Student: What is the target, and where is its site?

Tutor: It is the bacterial UPF0250 protein OFPI_40290, or possibly one domain of it. The site lies mainly on its strands and an adjoining loop. Nothing here is measured: the structures and every change in binding come from computation.

Student: The target sequence is MNKVTSTKKSKDTLPPKIEFPCADYPIKVIGHNSSGFQDYVLQVMAKYDQHLDLQRVTHQDSKNGKFRSVRLFMTAQSEQQLVDLNAEFKASGKVVTVL

The starting design, a 90-residue minibinder meeting the site with its third and fourth helices, is MDVIELLKELAAENLSPENRELFLKLVEKNEPKLQKYVEAMEDNKEEAYDLIYRYFNSFLESFGSMSAEDIEEVFMMILDSLAEDIKRNQ

This is the structural model for those sequences.
């Protein structure tokens, strides 16, 4: 997963680490821009975050419109939850990559 | 290690020779952007390298199922996503 920790610390030797539950965990799902792709992404996300903020869901299409990136934020409960979410997306046949 | 060398190693570990050549052409073409993204993070360059590694590592898993045109199209989406994430963290 790819959350970037924004806290600056002088001479900090410890790498940033995600603590759970992690509010506002950013996720981008890139896949084939078929009819219903964004609805599919949101349907899967609803299984993993029952309080998903739909007002923060955005998207961007590729230059030729063949792919869509759906960007959202979730409250991630554990590392295992993120692993399971990624596995479900990757198994769908609709998703190219999860960022 | 510089960001281009990182991506060359990632490609060597994950891609067939023909897909590697395609990917590295895209990296070379966009090297100024990639270097700029790392430099924009100043004291947090390690975070920039980690982000770039994770994004491209995730993408390379799907290379074998895509045409060259599709690979380029998704590559550019990943660059746009990197640019957005780096701006957000400045």

The first replacement is E84D, in the binder's fourth helix, where E84 forms a salt bridge with target R71. What does it do to the strength of the complex?

Tutor: Nothing notable is predicted. The shorter aspartate still reaches R71, though binder R88 now sits near the like-charged target K28. E84 stays.

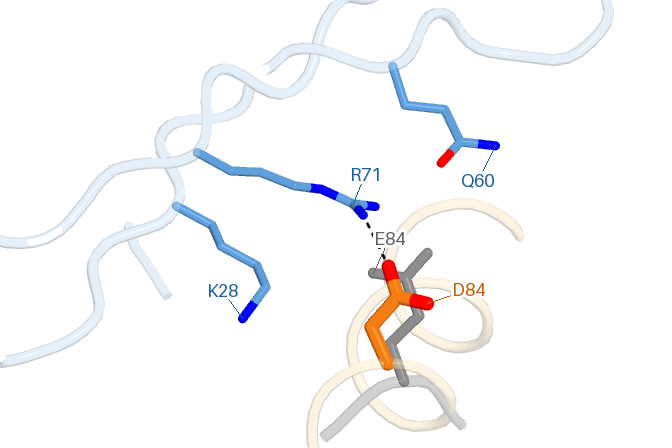
E84D near target K28, Q60 and R71, with the old side chain gray, the new orange and target residues blue. Each close-up shows one of several predicted models, with close polar atoms joined by dashes; only those that persist from model to model count as bonds in the text.

Student: In the third helix, S58 hydrogen-bonds to target T97 and the backbone of V98. Does S58T leave binding intact?

Tutor: Yes, essentially untouched in the prediction, although threonine only grazes those residues. The contacts don't explain why losing the bonds costs so little. S58 stays.

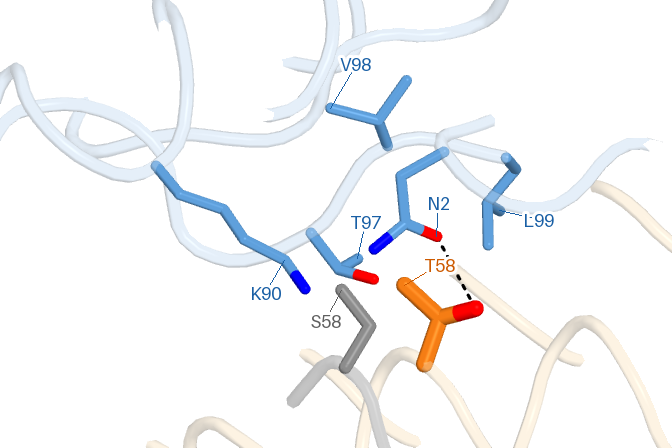
S58T near target K90, T97, V98 and L99.

Student: Next is I78Q, in the fourth helix. I78 brushes target I30 and L99. What happens to binding?

Tutor: Predicted binding decreases, so I78 stays. Glutamine lightly meets those residues plus K28 and T97. Binder Y55 gains a hydrogen bond to target K28, but binder S58 and S81 lose backbone bonds. A polar amide probably suits this greasy spot poorly.

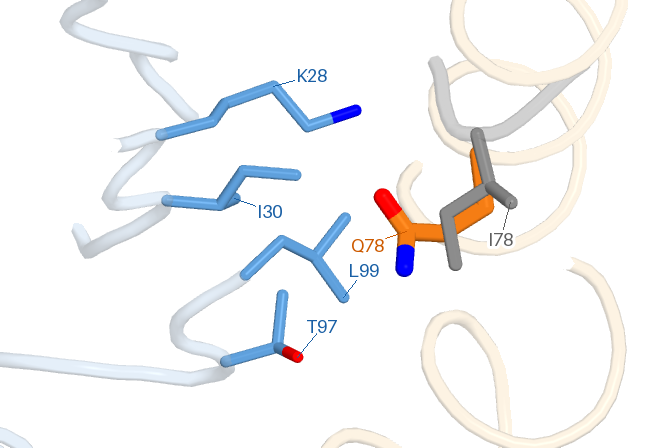
I78Q near target K28, I30, T97 and L99.

Student: E73, on the same helix, hydrogen-bonds to target S62, N64 and the loop backbone from N64 to K66. If I introduce E73K, does binding go down?

Tutor: Yes, it is predicted to drop sharply. Lysine merely rests against target N64 and F67. It cannot accept hydrogen bonds and brings positive charge to a lysine-bearing loop, which likely explains the loss. E73 stays.

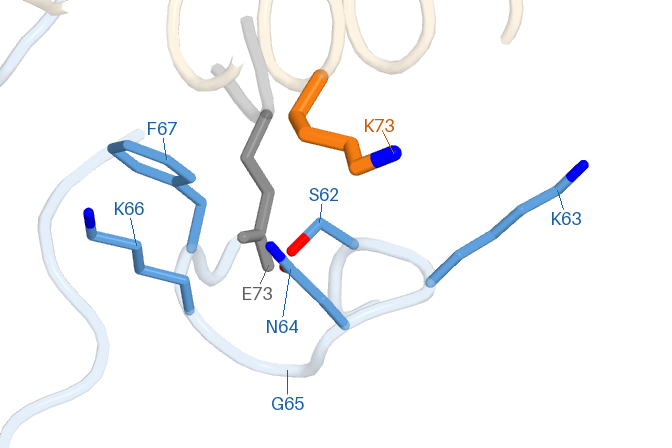
E73K beside the target stretch from S62 to F67.

Student: Binder D70 pairs with target K66 and lies against F67. How does D70W affect the complex?

Tutor: It weakens it in the model, so D70 stays. Tryptophan contacts target H32 and F67, but the salt bridge goes, as does a hydrogen bond from binder E73 to target N64. The added packing apparently cannot replace those polar links.

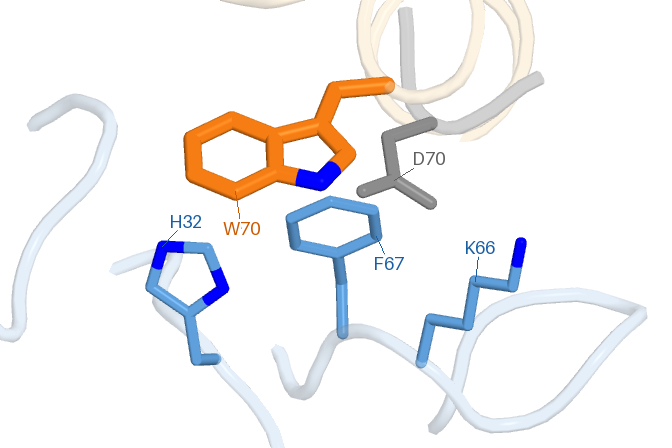
D70W near target H32, K66 and F67.

Student: R54, in the third helix, lies against target N2 and hydrogen-bonds to its backbone. Does binding survive R54M?

Tutor: The prediction is a severe impairment, so R54 stays. Methionine only skims target L99, while binder Y55 gains a bond to target K28. Losing the hold on the target's N-terminus may matter, though that seems a small change for so large an effect.

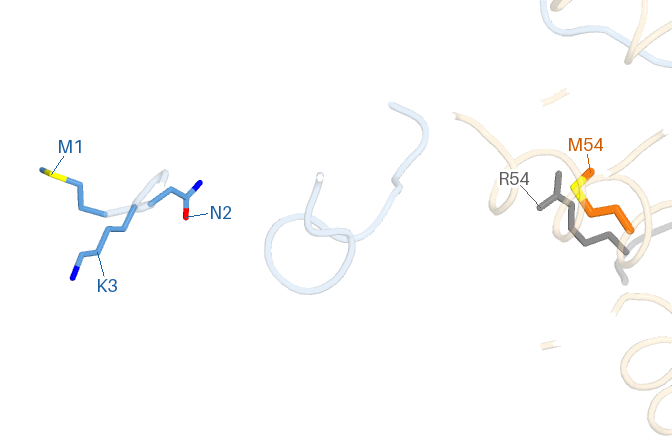
R54M near target M1, N2 and K3.

Student: What happens with I78V, shortening the isoleucine that brushes target I30 and L99?

Tutor: Predicted binding increases, and V78 enters the working design. Valine has the same light contacts, but the binder resettles: its E84 now lies against target R71, and its S81 loses a backbone bond to target K28. A smaller side chain that is still nonpolar may let the helix seat better.

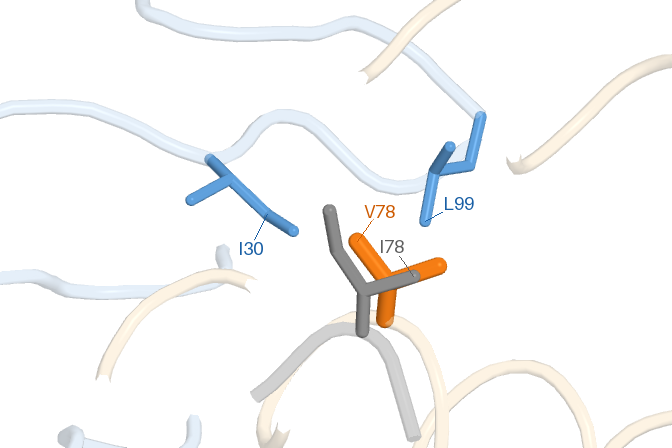
I78V near target I30 and L99.

Student: Binder S81 now simply rests against target K28. Does binding go down with S81D?

Tutor: No, it is expected to go up, and D81 joins V78 in the working design. Aspartate touches target K28 and L99, hydrogen-bonds to S69 and forms a salt bridge with R71. Binder V78 closes against target L99, although binder S58 and S62 lose bonds to the target backbone. A short polar group that engages these polar neighbors is the likely benefit.

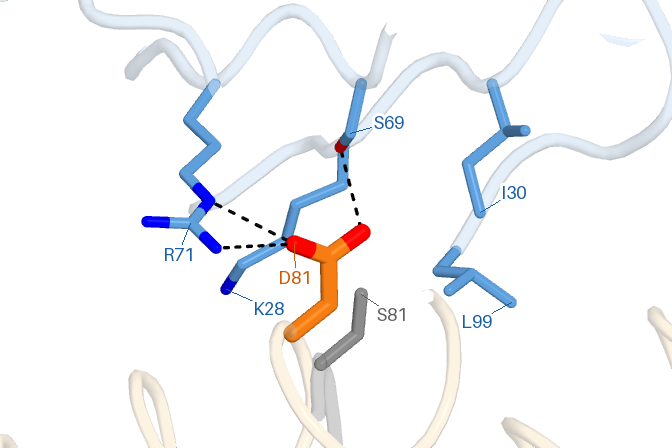
S81D near target K28, S69, R71 and L99.

Student: E46, in the third helix, has no lasting contact with the target. What does E46R do?

Tutor: Nothing notable to predicted strength. Binder S62 regains its bond to the backbone of target V96, but arginine finds no partner, presumably why reversing the charge matters little. E46 stays.

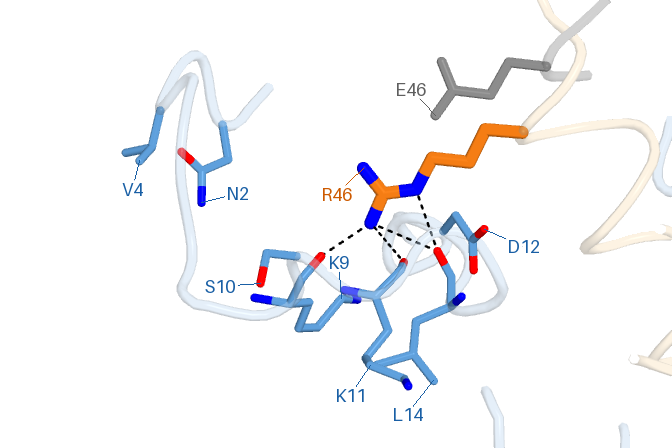
E46R near target K9, K11 and D12.

Student: Binder D81 bonds to target S69 and R71. Does D81T leave binding intact?

Tutor: Yes, the prediction is essentially unchanged. Threonine hydrogen-bonds to target K28 instead and still touches L99. As the binder moves, its S58 and S62 gain hydrogen bonds while its Y55 and E73 lose some. Negative charge seems dispensable here, but D81 stays.

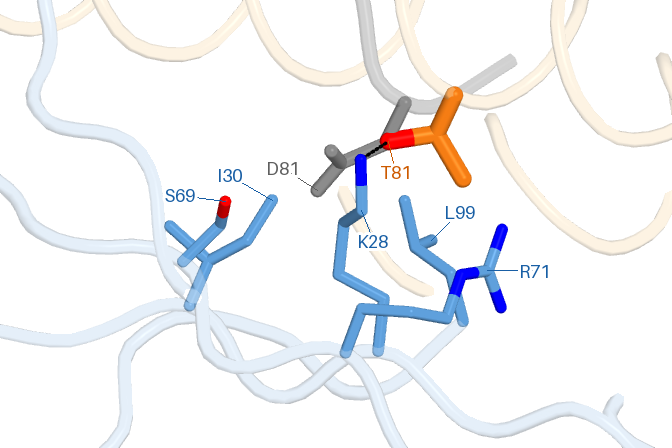
D81T near target K28, S69, R71 and L99.

Student: Now E46M, at the glutamate with no settled target partner. What happens to binding?

Tutor: It stays put in the model. The binder shifts and its S62 bonds to the backbone of target V96, but methionine only grazes target K9, probably too lightly to matter. E46 stays.

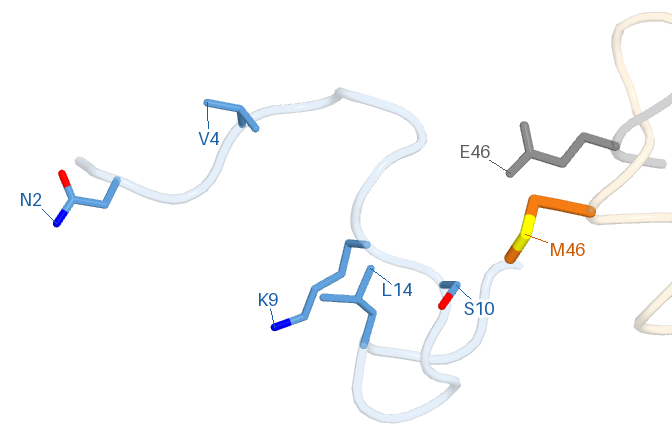
E46M near target V4, K9 and L14.

Student: M77, in the fourth helix, nestles among target I30, D61, S62, F67, R68 and S69. Does M77L lower binding?

Tutor: No, it is predicted to hold steady. Leucine keeps those neighbors and adds Q60, though the binder moves and its E73 loses bonds to the loop backbone. Either hydrophobic side chain seems to fill the space. M77 stays.

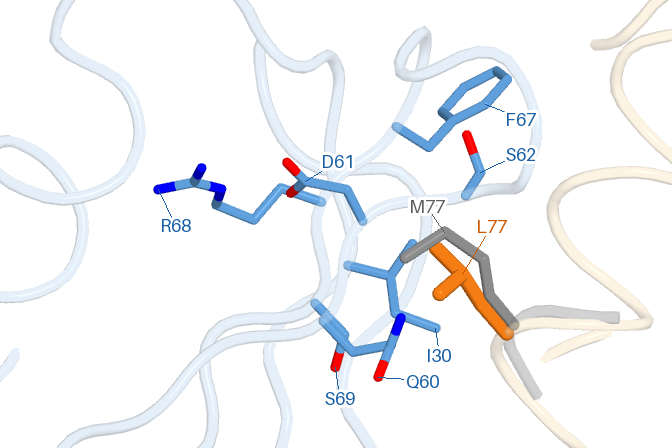
M77L near target I30, Q60, S62, F67 and S69.

Student: Y49, in the third helix, has no persistent target contact. What does Y49F do to the complex?

Tutor: Little, by the prediction. Phenylalanine makes no lasting contact either, so the hydroxyl appears unneeded. Binder S58 gains a bond to the target backbone and binder E73 loses one. Y49 stays.

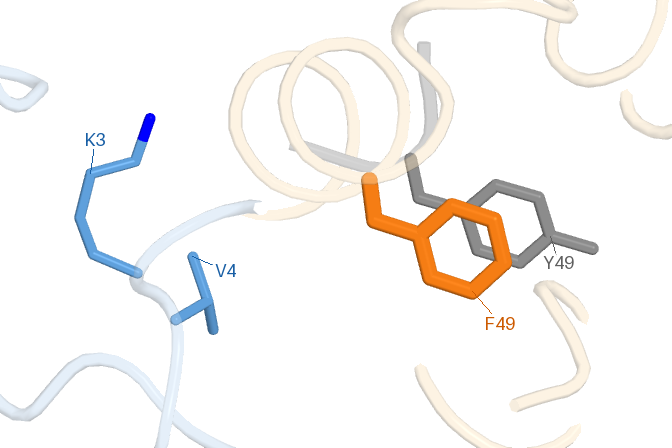
Y49F near target K3 and V4.

Student: Y53, a helical turn along, also lacks a regular target partner. Does Y53F preserve binding?

Tutor: Yes, predicted binding is about the same, probably because phenylalanine also stays clear. The binder repositions, bringing its Y49 against target K9, with the same exchange of bonds as in the previous step. Y53 stays.

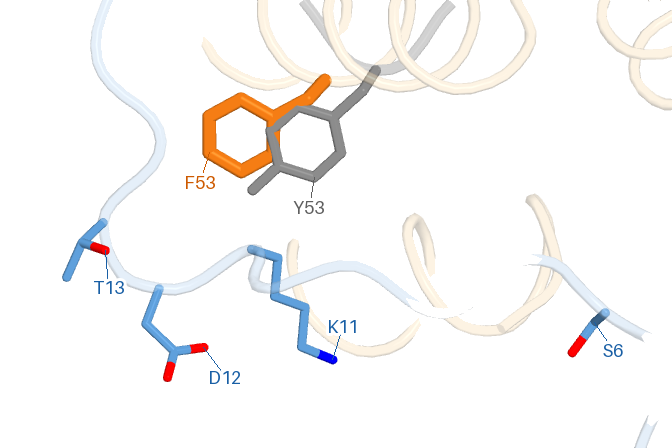
Y53F near target S6, K11, D12 and T13.

Student: Next is D81M, replacing the aspartate bonded to target S69 and R71. What happens to binding?

Tutor: Predicted binding decreases steeply, so D81 stays. Methionine lies against target K28, I30 and L99 without polar bonds. The binder shifts, and its V78, E84 and R88 lose packing, although its D85 pairs with target R71 and its S58 and S62 regain hydrogen bonds. Since threonine is tolerated, length and lost polarity are likelier causes than lost charge.

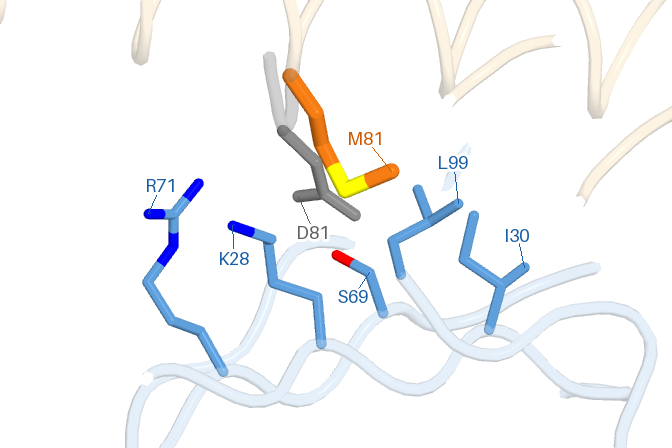
D81M near target K28, I30, R71 and L99.

Student: If I introduce Y49I, at the tyrosine that stands clear of the target, does binding go down?

Tutor: No, it holds steady in the model. Isoleucine also stands clear, suggesting the interface needs no ring here. Y49 stays.

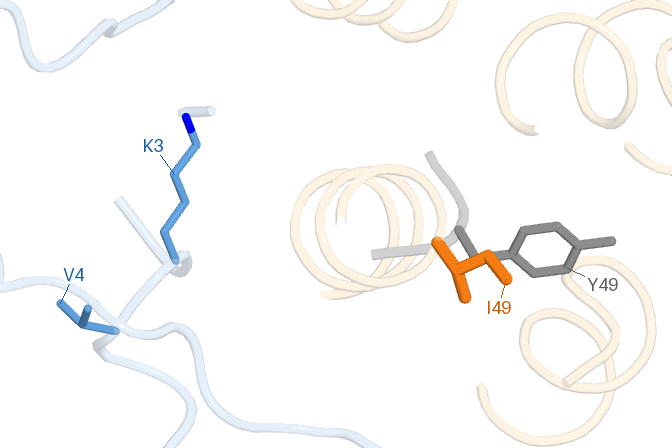
Y49I near target K3 and V4.

Student: D2, in the binder's opening loop, makes no stable target contact. How does D2W affect the complex?

Tutor: No notable change is predicted, presumably because tryptophan remains away from the target. The binder resettles, its E84 switching from target R71 to K28 and its S58 and S62 regaining hydrogen bonds. D2 stays.

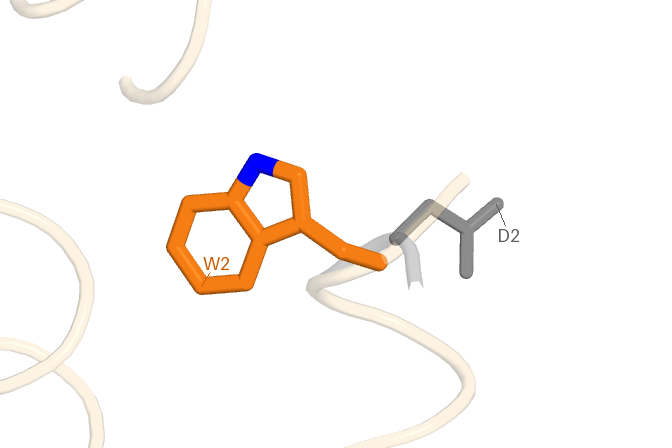
D2W, with the old binder laid onto the new pose and no target residue close enough to draw.

Student: Binder E73 hydrogen-bonds to target S62, N64 and the backbone of N64 and K66. Does E73Q leave binding intact?

Tutor: Yes, essentially untouched in the prediction. Glutamine bonds to the backbone of target K63 and N64 and still contacts S62 and F67, while binder S58 and S62 gain hydrogen bonds. Taken with the lysine result, this suggests hydrogen bonding to the loop matters more than negative charge. E73 stays.

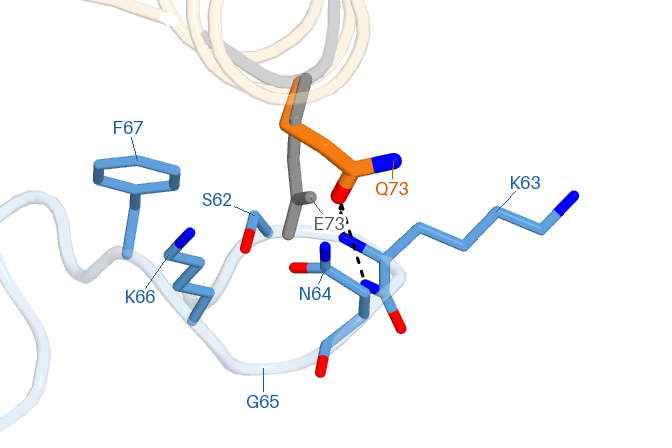
E73Q beside the target stretch from S62 to F67.

Student: Which design is best overall?

Tutor: The one carrying I78V and S81D. It is predicted to bind far better than the start, with a confidently modelled interface. Its sequence is MDVIELLKELAAENLSPENRELFLKLVEKNEPKLQKYVEAMEDNKEEAYDLIYRYFNSFLESFGSMSAEDIEEVFMMVLDDLAEDIKRNQ

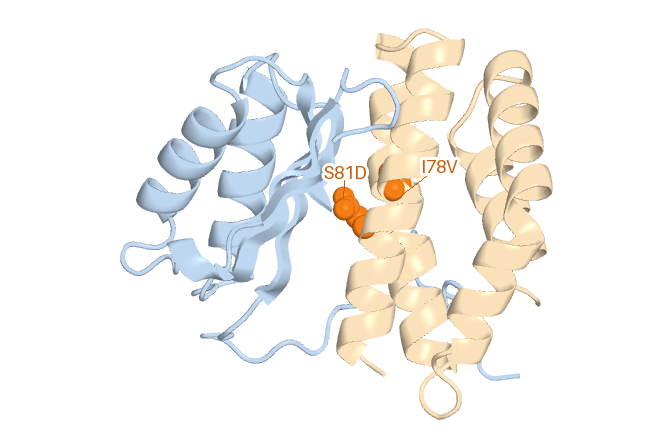
The final complex, with the target pale blue, the binder pale orange and the side chains that differ from the start as orange spheres.

Student: So what does this target want from a binder?

Tutor: The predictions favor a hydrophobic center with polar edges, carried largely by the binder's fourth helix. Position 77 takes methionine or leucine against target I30 and F67, and 78 prefers a small nonpolar valine beside target L99. Position 81 suits aspartate or threonine near target K28, S69 and R71, with binder E84 and D85 supplying further salt bridges. At the target's loop, 73 needs a hydrogen-bonding glutamate or glutamine, and 70 favors aspartate facing target K66.

On the third helix, binder Y55, S58, E61 and S62 meet target L99, T97, K90 and V96 respectively. Binder R54 is worth keeping, although it has no steady contact in the final model. Binder positions 2, 46, 49 and 53 tolerate the replacements tried without gaining from them. The predictions argue against methionine at 54 or 81, tryptophan at 70, lysine at 73 and glutamine at 78.